A binder for this site has to cover a patch of oily side chains while getting along with the charged and polar residues around it. Burying carbon pays, but any polar group that gives up its water needs a new partner. The target was an SCP2 domain-containing protein from unclassified Alphaproteobacteria, and the binder was an 84-residue minibinder.

Target: MDKMSHVITHCIEQLPGLVNGNPQLVWRGRFLNTTFLMKIDSRPYYVTIKEGRIEDIQSGPALLRSWSFAVKASTQAWLKHWETFPEPGWHDIFSMAKTGQASIEGDLHPLMANLRYVKEVLAAPRAMIGG

Starting binder: ELRFELKDKDSNTIVYRASDSIGDNEDEVEYYDLEKLPPGDYSLTVFSTVDGKEYTVTYDLEIDKEQILQFDIEMLLYLLEKYQ

This is the structural model for those sequences.
Amino acid sequence: MDKMSHVITHCIEQLPGLVNGNPQLVWRGRFLNTTFLMKIDSRPYYVTIKEGRIEDIQSGPALLRSWSFAVKASTQAWLKHWETFPEPGWHDIFSMAKTGQASIEGDLHPLMANLRYVKEVLAAPRAMIGG
Amino acid sequence: ELRFELKDKDSNTIVYRASDSIGDNEDEVEYYDLEKLPPGDYSLTVFSTVDGKEYTVTYDLEIDKEQILQFDIEMLLYLLEKYQ
Repeated sequence: MDKMSHVITHCIEQLPGLVNGNPQLVWRGRFLNTTFLMKIDSRPYYVTIKEGRIEDIQSGPALLRSWSFAVKASTQAWLKHWETFPEPGWHDIFSMAKTGQASIEGDLHPLMANLRYVKEVLAAPRAMIGG
Repeated sequence: ELRFELKDKDSNTIVYRASDSIGDNEDEVEYYDLEKLPPGDYSLTVFSTVDGKEYTVTYDLEIDKEQILQFDIEMLLYLLEKYQ
């Protein structure tokens, strides 16, 4: 638990740098302005995107915090998704959702409008964990 | 077989349609990039035919500024299962 939680926390801490430091990725998401929820087991992370840059990530209790869409999965599921070459079924958030390993909730419009961007953001920790 | 249509609800016209085969060995996700769509109300209808039976789902979309829409086969399959 503690080791995997540390890996997750570190990945989230690095996420703004991984995204914002990639000009091609920022440009791809340049029209996206939203807050989405990335939930890892019971740990919510509210990721605020402004014009393709991660402006802020807030963690902790979320009684009244709004978000447009959410991607929720277990720590183990996220770590499998973040392998450099994920196995089939773990490579894509929708494949994970179809097998019950993730859930995708809320308004899918921002996701449809920025599909490549959002998938790349959620997969960005592969650059850290891959091996 | 998977098909989808995007309809502009204000003009009642189909502005995009495509089809694809399901289950091929692809390592990359193939994206369908629609050209910039004007603001308006749209509906996305996804059709799947399995063993001669057709399954459909329609998802409503509001576009408040000109933008490109993207789909891929994994997202379309998810919509079919989730929103029936």

All structures and binding changes here came from a structure prediction model, and none was measured. Each mutant was built on the current lead, the best design up to then, and compared with it. Substitutions are always in the binder, and the residues they touch are the target's.

At the start, the binder's helix lay against target F94, A97, K98 and I104, while its strands and loops met H109, M112, L115 and R116.

The first mutant was D27T/M75F. Loop residue D27 had no steady contact, while M75, in the helix, rested on target F94, M112 and L115. The predicted effect on binding was favorable, and this became the current lead. T27 reached H91, and F75 kept the methionine's partners. A rigid ring may fill that hydrophobic patch better, though either substitution could have supplied the gain.

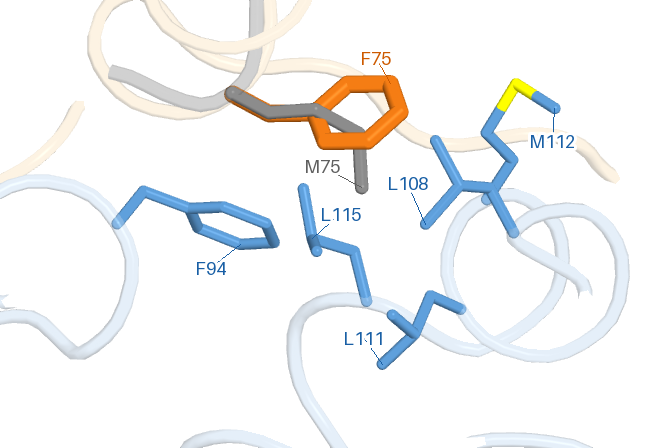
M75F beside target F94, M112 and L115, with the old side chain gray, the new one orange and target residues blue. These views use one predicted model apiece and draw its polar contacts as dashes; some don't hold up in repeat predictions, and the text doesn't count them.

Next came E62F/Y78A. Strand residue E62 only grazed H109, whereas the helix's Y78 lay on F94 and A97 and hydrogen-bonded to the backbone of I104. Predicted affinity went down sharply. The model could not place this binder with confidence, leaving no contacts to interpret. Removing a large packed ring is a plausible cause, but E62F may have contributed.

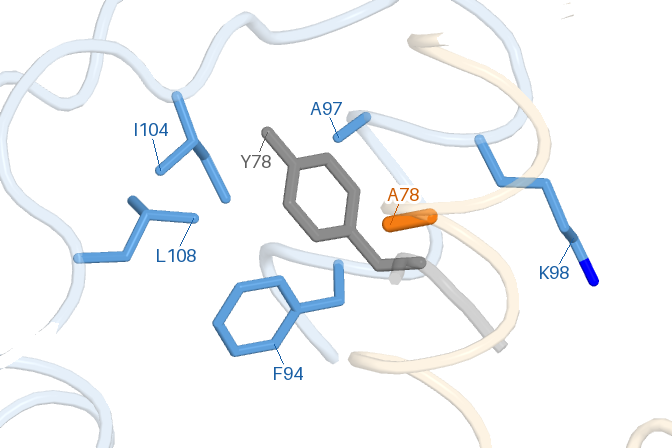
Y78A with target F94, A97 and I104.

E74Y changed a helix glutamate that hydrogen-bonded to S95 but pressed against the similarly charged D92. There was reason to expect stronger binding, so it was carried forward. Y74 packed against H91 and D92 and hydrogen-bonded to H91, and binder E81 gained a salt bridge to target K98. Trading charge repulsion for ring packing probably helped.

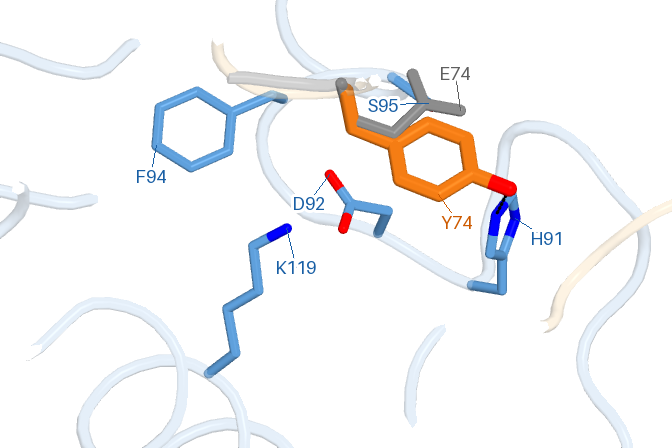
E74Y with target H91, D92 and S95.

In E26D/L61R/F75M, the old loop residue E26 skimmed P88 and H91, strand residue L61 leaned on M112, and F75 touched F94 and M112. With these swapped in, the binder was predicted to be far weaker. No reliable binding arrangement emerged. Placing a charged arginine by M112 while giving up the ring at 75 may have spoiled the hydrophobic center.

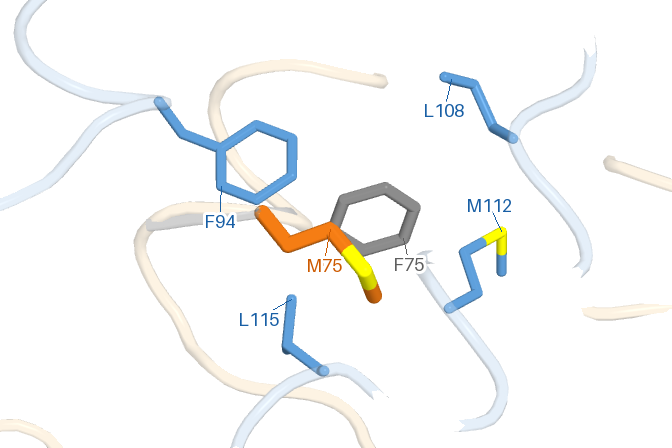
F75M with target F94, M112 and L115.

D72E/F75L altered that ring again, along with loop residue D72, which touched L115 and formed a salt bridge with K119 while sitting close to D92. The computed verdict on binding was unfavorable. E72 kept both charge interactions but lost L115, and L75 still met F94 and M112. Leucine may fill the space less fully, although the longer acid could equally be responsible.

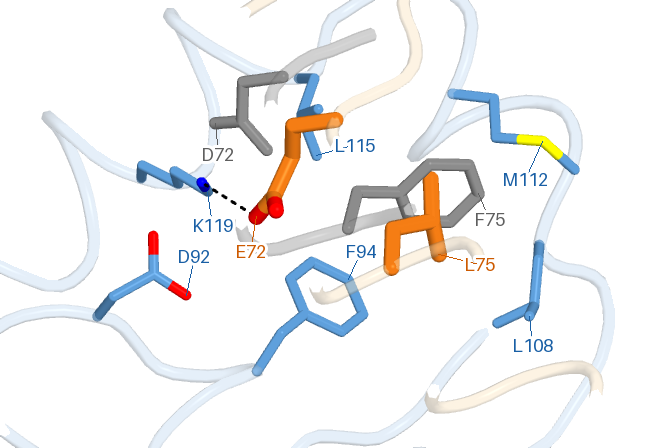
D72E/F75L with target D92, F94, M112, L115 and K119.

Q70E stood alone in the next mutant. Strand residue Q70 made a backbone-to-backbone hydrogen bond with M112 and also bonded to the backbones of L115 and R116. The substitution reduced predicted binding. E70 kept those bonds and added a salt bridge to R116, as did binder D33, so the contacts do not explain the decline. The cost of stripping water from a carboxylate may have outweighed the pairing.

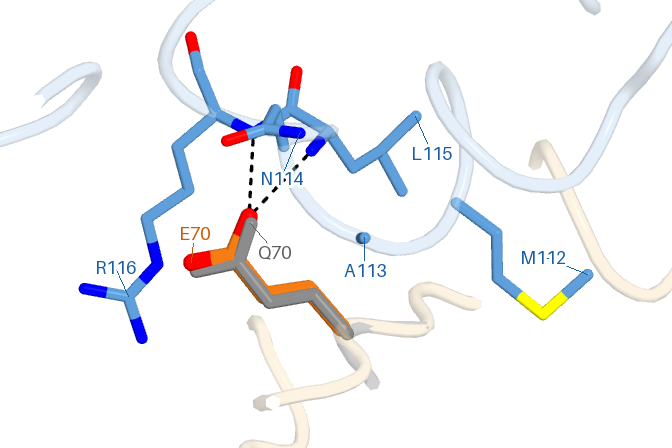
Q70E with target M112, L115 and R116.

Y78F removed the hydroxyl from the ring that lay on F94 and A97 and bonded to the I104 backbone. Its modelled effect on binding was essentially nil, and the lead kept tyrosine. F78 lost the hydrogen bond but added packing on I104 and L108, which may have compensated.

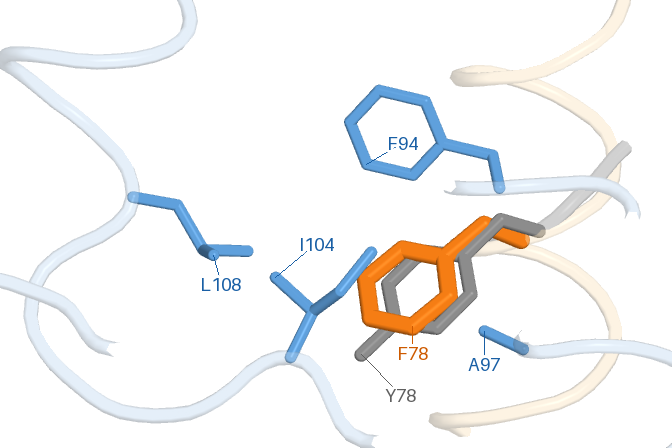
Y78F with target F94, A97, I104 and L108.

D24N/L69Y/Q70E combined a loop residue at the fringe of P88, a strand leucine resting on M112, and the backbone-bonding glutamine. Predicted affinity fell steeply. N24 stayed peripheral, while Y69 left M112 for H109 and A113. E70 paired with target R28, and its backbone bond to M112 disappeared. The bulky tyrosine may have pushed this strand out of position.

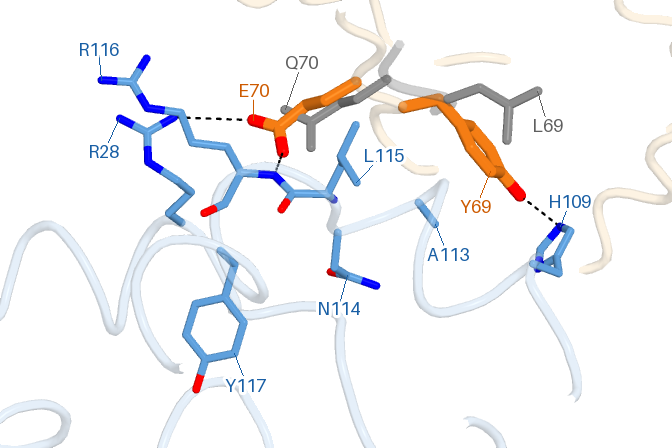
L69Y/Q70E with target R28, H109, A113 and R116.

Y31E/I68W changed two loop residues: Y31 covered L115, R116 and K119, and I68 made glancing contact with M112 and A113. Binding was expected to be weaker. E31 formed a salt bridge with R116 but let go of L115 and K119, while W68 hardly reached the target. An ion pair was probably a poor trade for the broad ring, though the tryptophan's part is unknown.

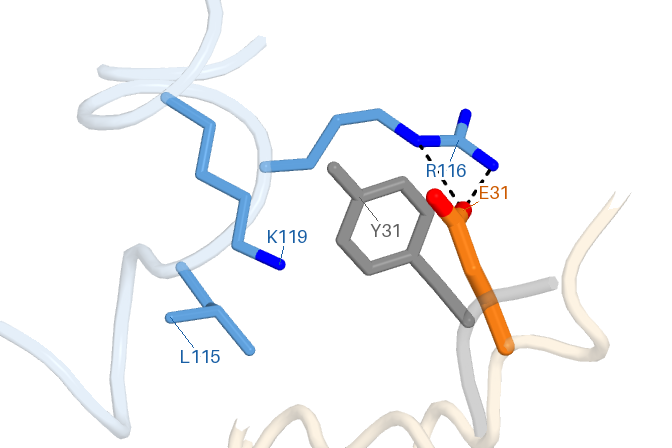
Y31E with target L115, R116 and K119.

E62R/Y74F/E81D involved E62 at the edge of H109, Y74 on H91 and D92, and the helix's E81, paired with K98. The resulting binder was predicted to bind much like the current lead, which stayed. R62 made a backbone hydrogen bond to H109. F74 kept its packing without the hydrogen bond, and D81 touched K98 without the salt bridge. Those two polar links seemed dispensable, unless the new bond offset their loss.

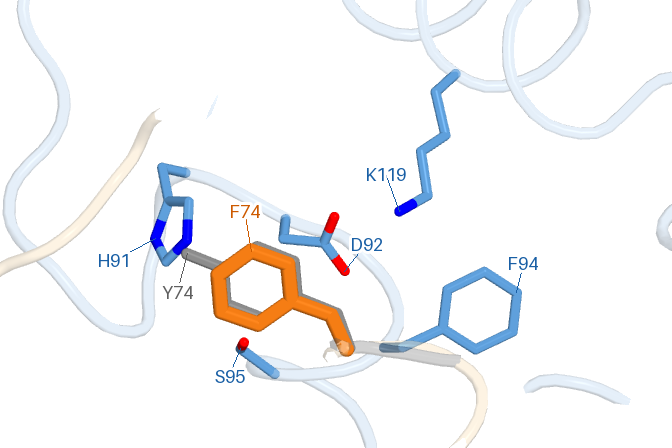
Y74F with target H91 and D92.

E26K/E62D/Q70W replaced two glutamates with only faint contacts, near P88 and H91 and near H109 respectively, plus Q70. The predicted verdict was strongly unfavorable. K26 gained a backbone bond to H91, and D62 remained marginal. W70 kept the M112 backbone bond, but merely packed on L115 and R116 where glutamine had bonded to their backbones. Losing those bonds is a likely, though unisolated, cause.

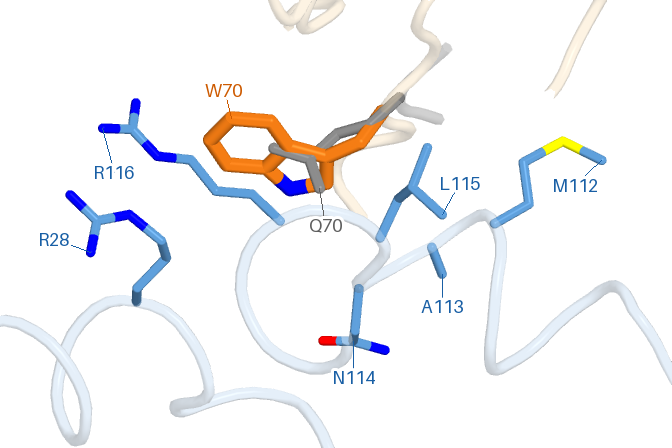
Q70W with target M112, L115 and R116.

F71I changed a strand phenylalanine that sat against M112. It lowered modelled binding relative to the current lead. I71 lost M112 and only brushed L115, and binder D72 also came off L115. The shorter, branched side chain apparently could not reach the methionine.

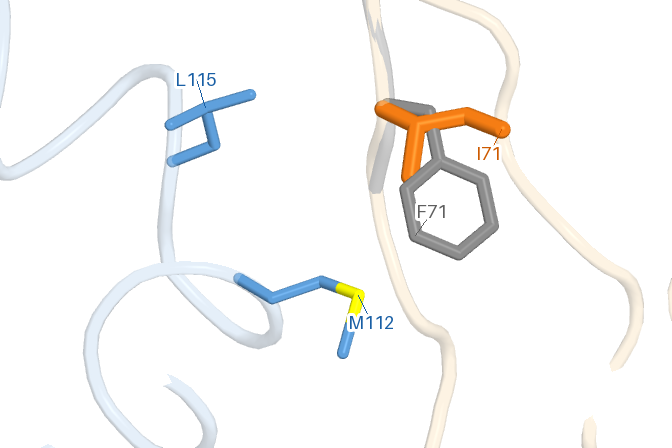
F71I with target M112 and L115.

E26S/E81K paired the loosely engaged E26, near P88 and H91, with E81 and its salt bridge to K98. The computed effect on binding was favorable, giving a new lead. S26 remained peripheral, and K81 still lay against K98, now without a salt bridge. The contacts offer no explanation for the gain.

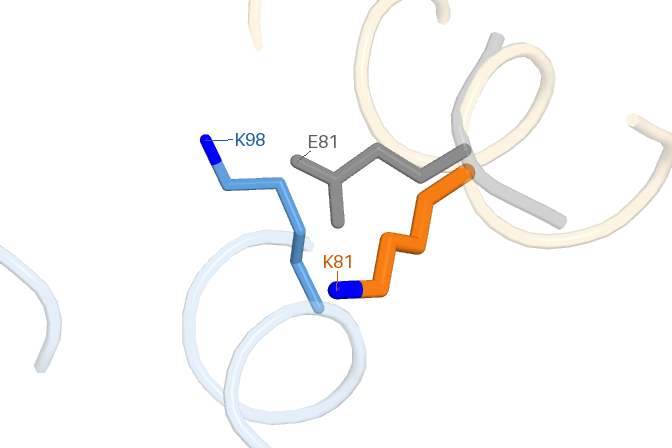
E81K with target K98.

Q67E/I68S/Q70E altered loop residue Q67, which hydrogen-bonded to H109, its neighbor I68, which grazed A113, and Q70 with its backbone bonds. Predicted affinity went up, and all three were carried forward. E67 kept its bond and added packing on H109, S68 stayed marginal, and E70 and binder D33 paired with target R116. Since Q70E alone had been unfavorable, the benefit more likely came from closer contact with H109 or from a polar residue at 68.

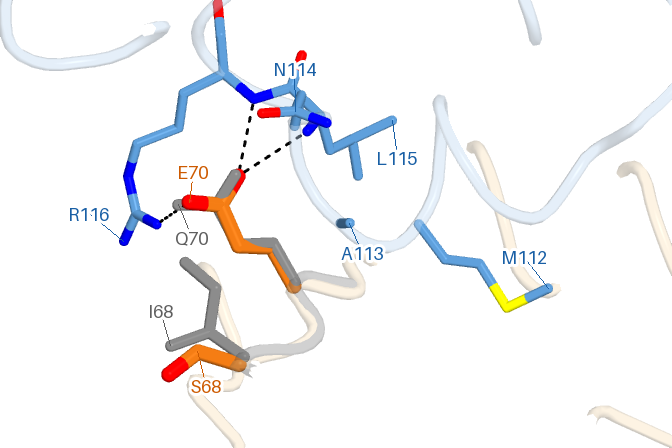
I68S/Q70E with target M112, A113 and R116.

I22Y/L34I/E70Q changed a loop and a strand residue with no steady target contact, and reverted the glutamate paired with R116. There was reason to expect tighter binding, and this mutant took the lead. Y22 and I34 stayed off the interface. Q70 kept the backbone bonds, both salt bridges to R116 vanished, and binder D72 and F75 regained target L115. This fitted a mild preference for glutamine, though the other substitutions may have acted through the fold.

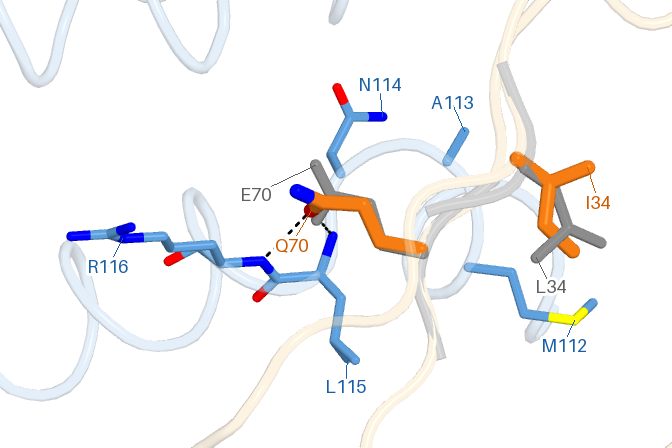
L34I/E70Q with target M112, L115 and R116.

Q70E/Y78F revisited the residues bonding to the target backbone at L115 and R116, and at I104. With both swapped in, the binder was modelled as binding about as well as the current lead, and neither was kept. E70 again paired with R116, and F78 again exchanged its hydrogen bond for packing on I104 and L108. The changes apparently balanced out.

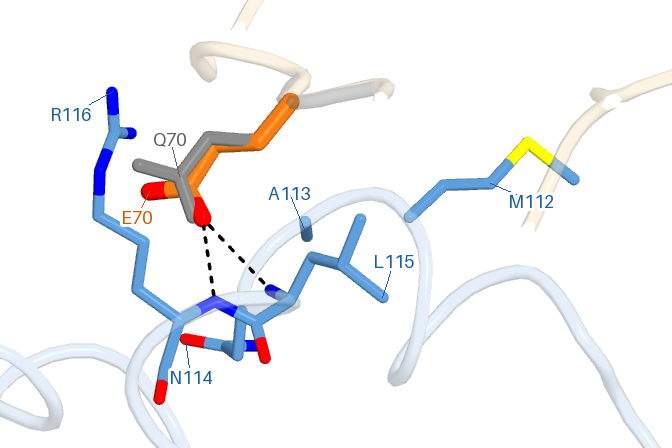
Q70E with target M112, L115 and R116.

T56V/I63L changed two residues on one strand: T56 had no lasting contact, and I63 just reached H109. The predicted verdict was neutral, leaving the lead in place. V56 stayed clear of the target, and L63 settled against H109, a contact perhaps too peripheral to matter.

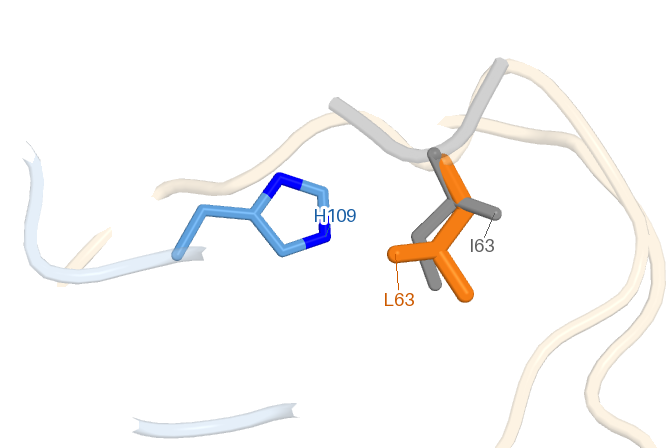
I63L with target H109.

Q70E/I73V/Y83F combined the backbone-bonding Q70 with two helix residues, I73, which had no steady contact, and Y83, which skimmed L108. It did essentially nothing to predicted binding and was not kept. F83 packed on L108, V73 remained uninvolved, and E70 paired with R116, but binder L61 lost target M112. Gains and losses may have cancelled.

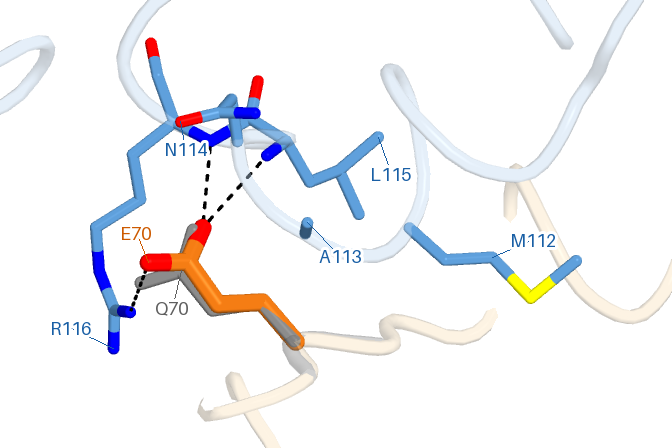
Q70E with target M112, L115 and R116.

The best design overall was therefore the I22Y/L34I/E70Q mutant, which differed from the start by I22Y/E26S/D27T/L34I/Q67E/I68S/E74Y/M75F/E81K. It was predicted to bind far better than the starting binder, with a confidently modelled interface.

Final binder: ELRFELKDKDSNTIVYRASDSYGDNSTEVEYYDIEKLPPGDYSLTVFSTVDGKEYTVTYDLEIDKEESLQFDIYFLLYLLKKYQ

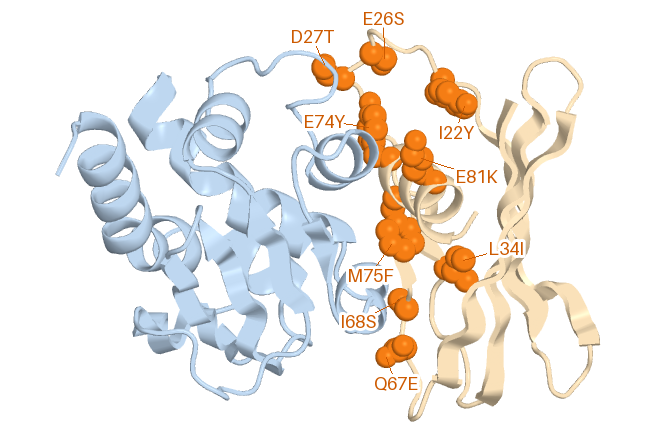
The final complex, with the target pale blue, the binder pale orange and side chains that differ from the start as orange spheres.

For this target, the predictions favored a well-covered hydrophobic center. Binder Y59, L61, L69 and F71 gathered around target M112, and F75 bridged F94, M112 and L115. The clearest evidence was for phenylalanine at 71, while the preferences at 61, 69 and 75 rested on combined substitutions. Around this center they favored rings: at binder 78 against F94 and A97, at 74 against H91 and D92, and at 31 over L115 and R116. Tyrosine and phenylalanine looked interchangeable at 78 and probably at 74.

On the polar side, they favored glutamine at binder 70, bonded to the target backbone, with glutamate sometimes tolerated. The best design also held target K119 with D72, H109 with E67, and P88 and H91 with T27.

The predictions argued against an acid at 74 beside target D92 and, less directly, against shrinking the rings, charging position 61, or adding bulk at 69 and 70. Extra salt bridges to target R116 or K98 brought no dependable predicted gain, and were not worth giving up packing or backbone hydrogen bonds to obtain.